Engineer: A methionine on a strand lies amid the site on this target, an archaeal HTH iclR-type domain-containing protein.

Target sequence: MEPSQILENLFDNKILKIIKHFLKNEDKEYYLREVSRHTRVSPASTYRILNKLYAMDLLLMREIKTMKLYKLNINKNVEFIKSIMEIDVLQYFIENILRIPNIEEILLLGQKGKSKSNVLLLGTNIDVASLKLIIAEIKQKYDYTINQMSLSKEQYEQMSSMGLYPGSKKVLYKRV

Starting minibinder: DRELRRLERFYLSFRRQFREFEDSNPDVDGDDESDREFNRMARGLAAMFRFLARQIRRFMRRRRFRRDRR

How does the binder sit?

Analyst: Two helices and their connecting loop cover that methionine, M149, and its surroundings. Residues numbered above 100 are the target's, and the rest are the binder's. Every structure and binding effect here is computed, not measured. Each step is compared with the template, the best design so far.

Engineer: In the first helix, Q17 rests on L151. In the second, F38 contacts L109, N118 and N147 through M149. Do Q17→S and F38→I leave affinity intact?

Analyst: Predicted affinity actually increases, and both enter the template. S17 hydrogen-bonds to Q155, while I38 keeps every contact except M149. Smaller side chains may let the binder settle differently, since N25 now reaches N147 and Q148.

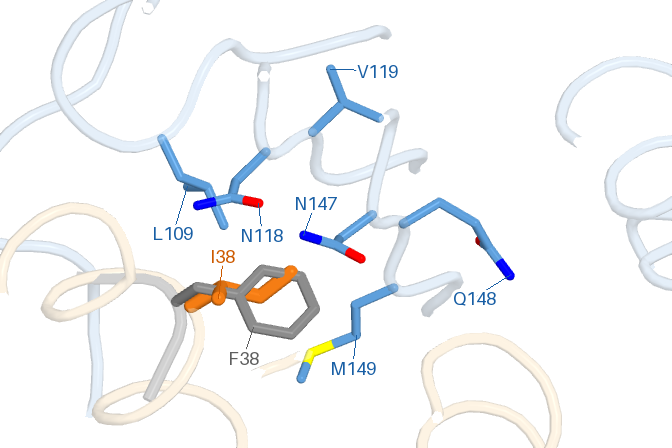
F38→I beside L109, N118 and M149, with the old side chain gray, the new orange and target residues blue. Each close-up shows one of several predicted models, with close polar atoms joined by dashes; only those that persist from model to model count as bonds in the text.

Engineer: Loop residue N25 bonds to the Q148 backbone. E37, in the second helix, touches L109 and bonds to the G167 and S168 backbone. Are N25→I and E37→Q favourable or unfavourable?

Analyst: Strongly unfavourable in the prediction, with no reliable binding mode. Isoleucine's side chain cannot hydrogen-bond, and glutamine lacks the charge that suits backbone NH groups. Either could matter.

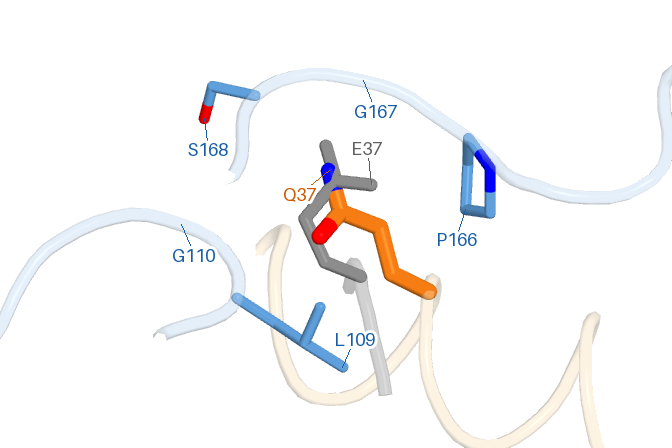
E37→Q near L109, G167 and S168.

Engineer: Along that helix, D35 forms a salt bridge with K116 and bonds to N118, while G44 grazes M159 and L164. Would D35→Q with G44→R bind less well?

Analyst: Yes, far less well by prediction, and its placement is uncertain. Glutamine cannot form the salt bridge, and arginine may crowd the space glycine leaves.

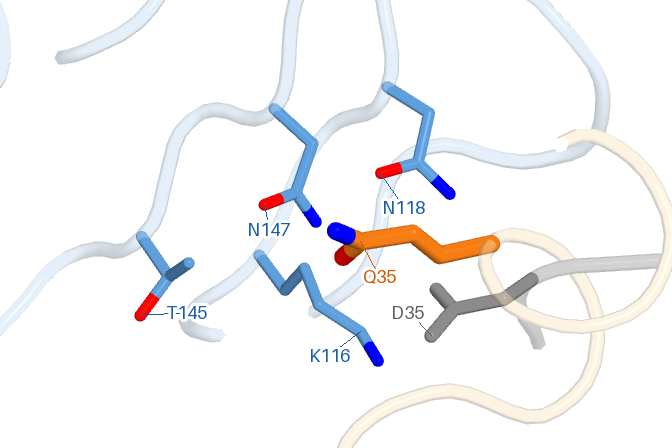
D35→Q near K116 and N118, overlaid on the template's pose.

Engineer: E20, in the first helix, skims V128, and N25 holds N147 and Q148. Could you tell me whether E20→V with N25→Y improves affinity?

Analyst: No, predicted affinity drops sharply, with no dependable pose. Both replacements of N25 remove a small amide from the target's strand, a plausible cause, although neither comes alone.

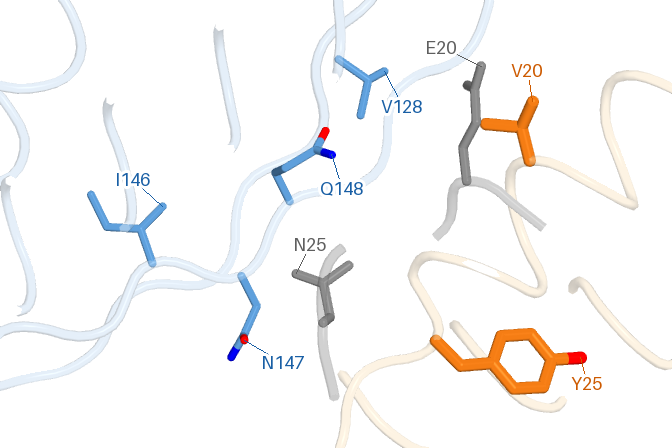
N25→Y and E20→V near V128, N147 and Q148, overlaid on the template's pose.

Engineer: S24, late in the first helix, touches K132 and bonds to Q148. L45, in the second, meets M149, L151 and M159. Is binding worse or better with S24→N and L45→V?

Analyst: Better, as modelled, and both join the template. N24 hydrogen-bonds to K132, and V45 keeps all three hydrophobic partners. M41 gains M159, so valine may allow closer packing, though the credit cannot be divided.

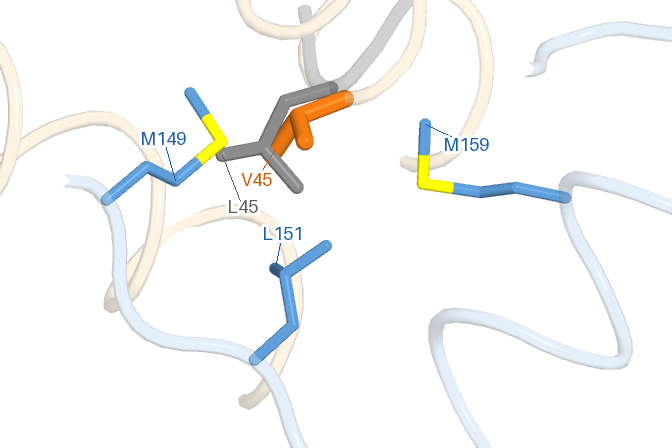
L45→V against M149, L151 and M159.

Engineer: On the first helix, F10 covers E154, Q155 and Q158, and F14 covers Q155 and M159. Do F10→L and F14→N make the binder less effective?

Analyst: Yes, much less effective in the prediction. Neither new residue keeps a stable contact, and S13 and S17 lose their bonds to Q155. The rings probably seat this helix against the target's.

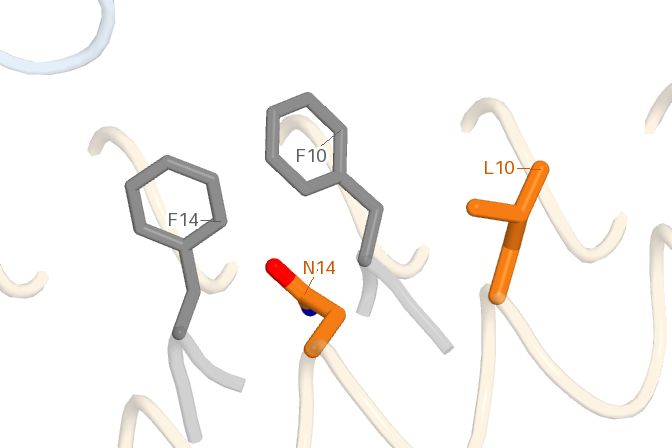
F10→L and F14→N, with the old binder overlaid on the new pose and no target residue close enough to draw.

Engineer: Does F14→N with E37→S leave affinity intact, given F14's packing on M159 and E37's bond to G167?

Analyst: No, computed affinity falls steeply, and no trustworthy pose emerges. Losing both a hydrophobic ring and a long acid plausibly loosens both helices.

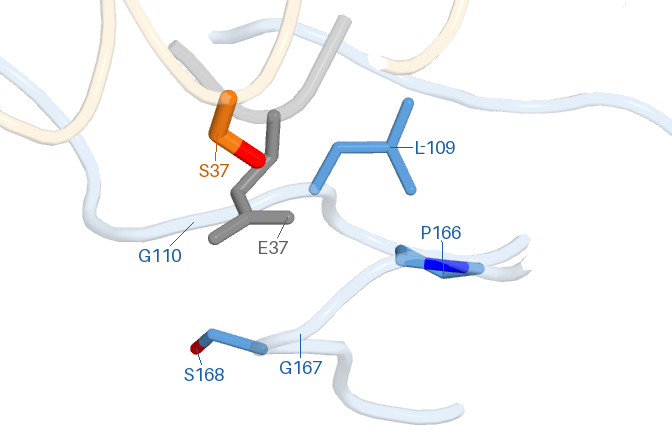
E37→S near L109, G167 and S168, overlaid on the template's pose.

Engineer: F21 lies on M149 from the first helix, and A42 brushes it from the second. Are F21→I and A42→R favourable or unfavourable?

Analyst: Unfavourable, as predicted. R42 reaches M149, but I21 hardly does, and N25 loses its contacts. A flat ring may cover methionine better than a short, branched chain.

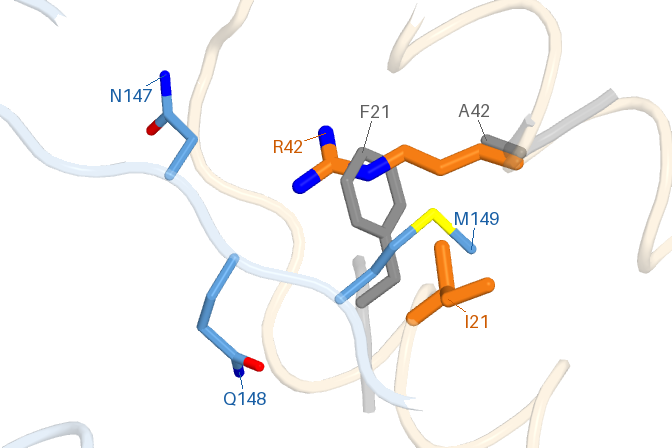
A42→R and F21→I around N147, Q148 and M149.

Engineer: Would F21→W, over M149, bind less well together with A47→K, where the second helix just reaches L164?

Analyst: No, it is expected to bind about as well, so the template stays. W21 spreads across N147 through M149, and K47 leans on L164. Lost hydrogen bonds from N24 and N25 may offset those gains.

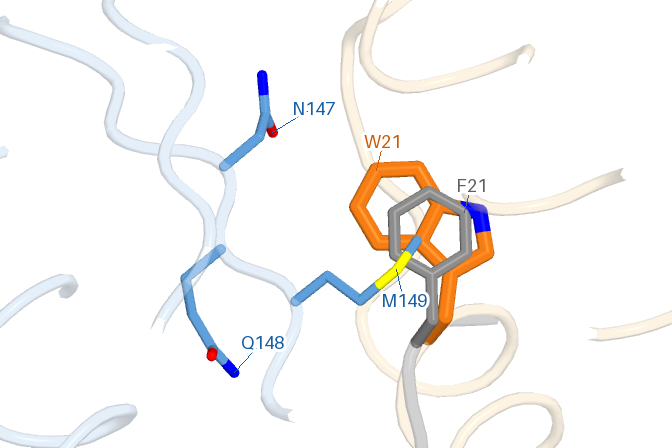
F21→W beside N147, Q148 and M149.

Engineer: Does F21→W at M149 improve affinity when paired with D35→Y, replacing the partner of K116 and N118?

Analyst: No, modelled affinity drops heavily, without a credible pose. Tryptophan is tolerated in the previous step, so suspicion falls on trading the acid for a bulky, neutral ring.

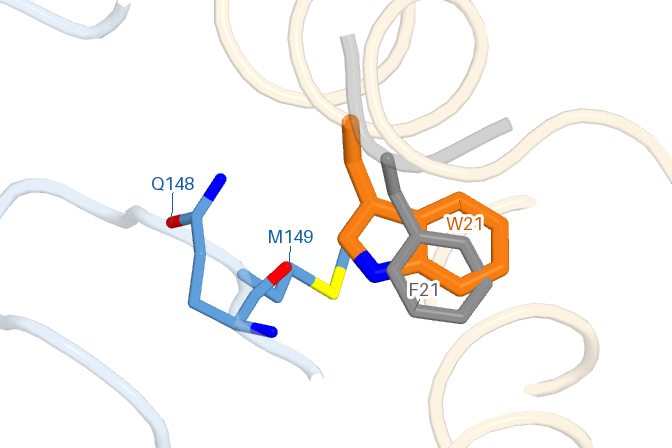
F21→W near Q148 and M149.

Engineer: F14 sits on Q155 and M159, and E37 against L109, G110, G167 and S168. Is binding worse or better with F14→Y and E37→M?

Analyst: Much worse, by prediction. Y14 keeps its packing and adds bonds to Q155 and Q158, although F10 loses both residues. M37 packs on L109, P166 and G167 without the backbone bond, perhaps the costlier difference.

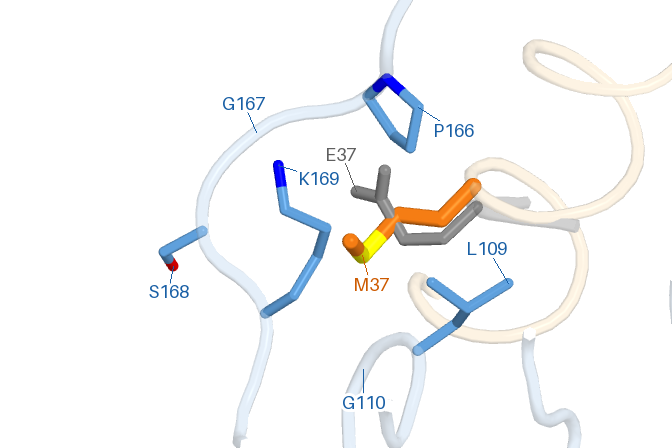
E37→M beside L109, P166 and G167.

Engineer: D35 pairs with K116 and N118, while F51, farther along the helix, touches M162. Do D35→E and F51→M make the binder less effective?

Analyst: Yes, it is predicted to be less effective. M51 still meets M162, and E35 keeps the salt bridge but loses N118. E37 also loses its G167 bond. Aspartate's shorter reach may suit holding both partners.

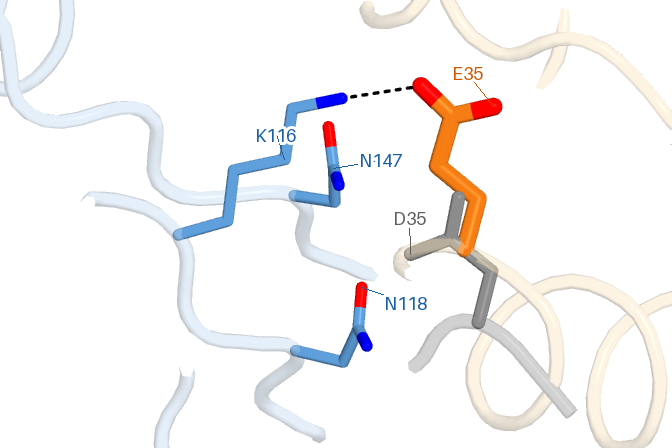
D35→E near K116, N118 and N147.

Engineer: Do F14→S, facing Q155 and M159, and F21→Y, facing M149, leave affinity intact?

Analyst: No, predicted affinity drops greatly. Y21 still covers M149, whereas S14 scarcely reaches Q155 and loses M159. The missing ring at 14 seems the likelier cause.

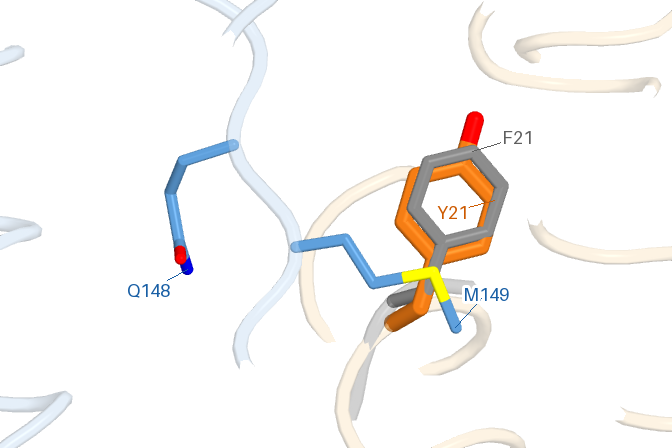
F21→Y beside Q148 and M149.

Engineer: Loop residue V28 touches N147, and E37 bonds to G167. Are V28→L and E37→V favourable or unfavourable?

Analyst: Highly unfavourable, as computed. L28 retains N147, while V37 touches L109, G110 and P166 but loses G167 and S168. Hydrophobic packing apparently cannot replace the acid's hold on this loop.

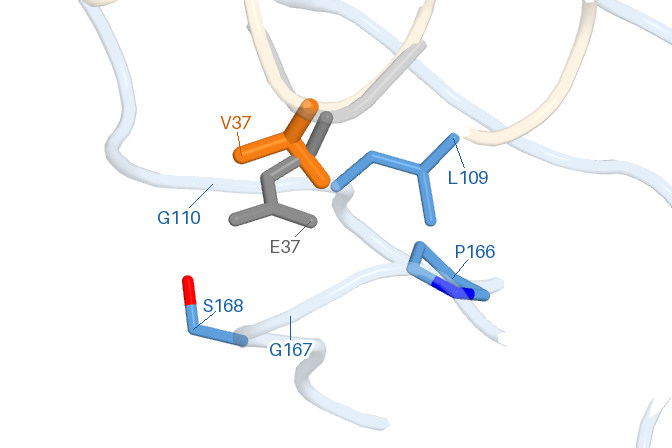
E37→V near L109, G110 and P166.

Engineer: S17 bonds to Q155, and F21 rests on M149. Would S17→T with F21→L bind less well?

Analyst: Yes, less well in the prediction. Both keep their partners, so the direct contacts don't explain it. Elsewhere, F10 loses Q155 and N25 loses N147, which may reflect a shift in seating.

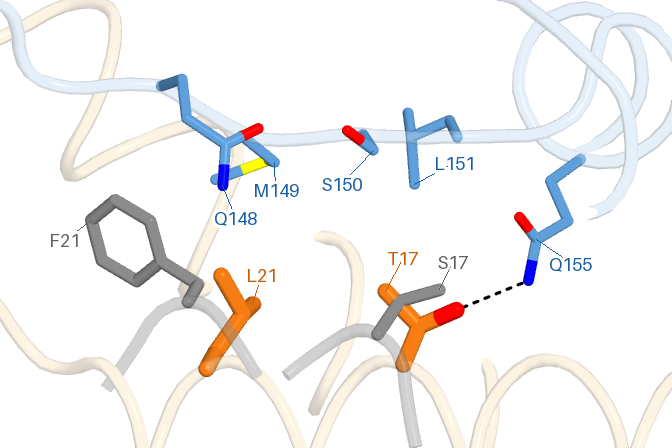
S17→T and F21→L near M149, L151 and Q155.

Engineer: Does F14→S with E37→D improve affinity, replacing the ring on Q155 and M159 and the glutamate at G167?

Analyst: No, predicted affinity drops markedly. S14 bonds to Q155 but leaves M159 uncovered. D37 keeps the charge, yet bonds to Y165 instead of G167, perhaps because it is too short.

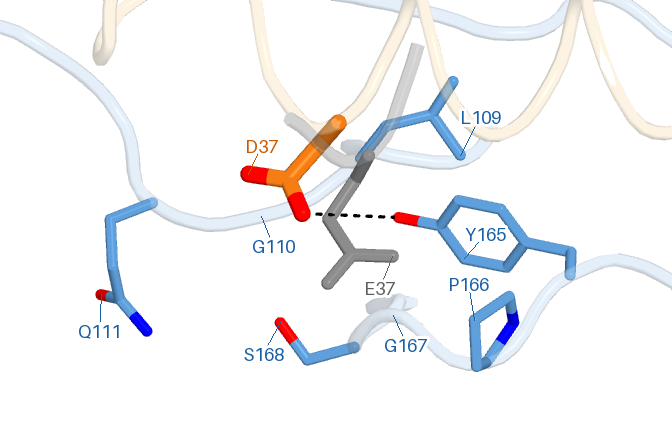
E37→D near L109, G110, Y165 and G167.

Engineer: Which design comes out best?

Analyst: The template carrying Q17→S, F38→I, S24→N and L45→V. It is predicted to bind far better than the start, with a confidently modelled interface.

Final sequence: DRELRRLERFYLSFRRSFREFEDNNPDVDGDDESDREINRMARGVAAMFRFLARQIRRFMRRRRFRRDRR

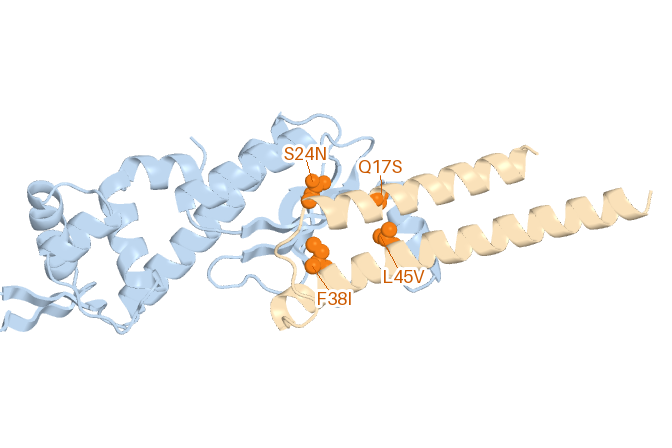
The final complex, with the target pale blue, the binder pale orange and changed side chains as orange spheres.

Engineer: What does this target want from a binder?

Analyst: The predictions favour hydrophobic cover with precisely sized polar contacts around it, although paired changes make each position's role an inference. They favour phenylalanines at 10 and 14 against the Q155 helix, an aromatic ring at 21 over M149, and compact I38 and V45. M41 and M48 complete the cover around M159.

On the polar side, they favour S17 for Q155, N24 for K132, N25 for the Q148 backbone, D35 for K116 and N118, and E37 for the G167 backbone. They argue against small polar residues at 14, hydrophobic ones at 25, and altering the charge or length of D35 or E37.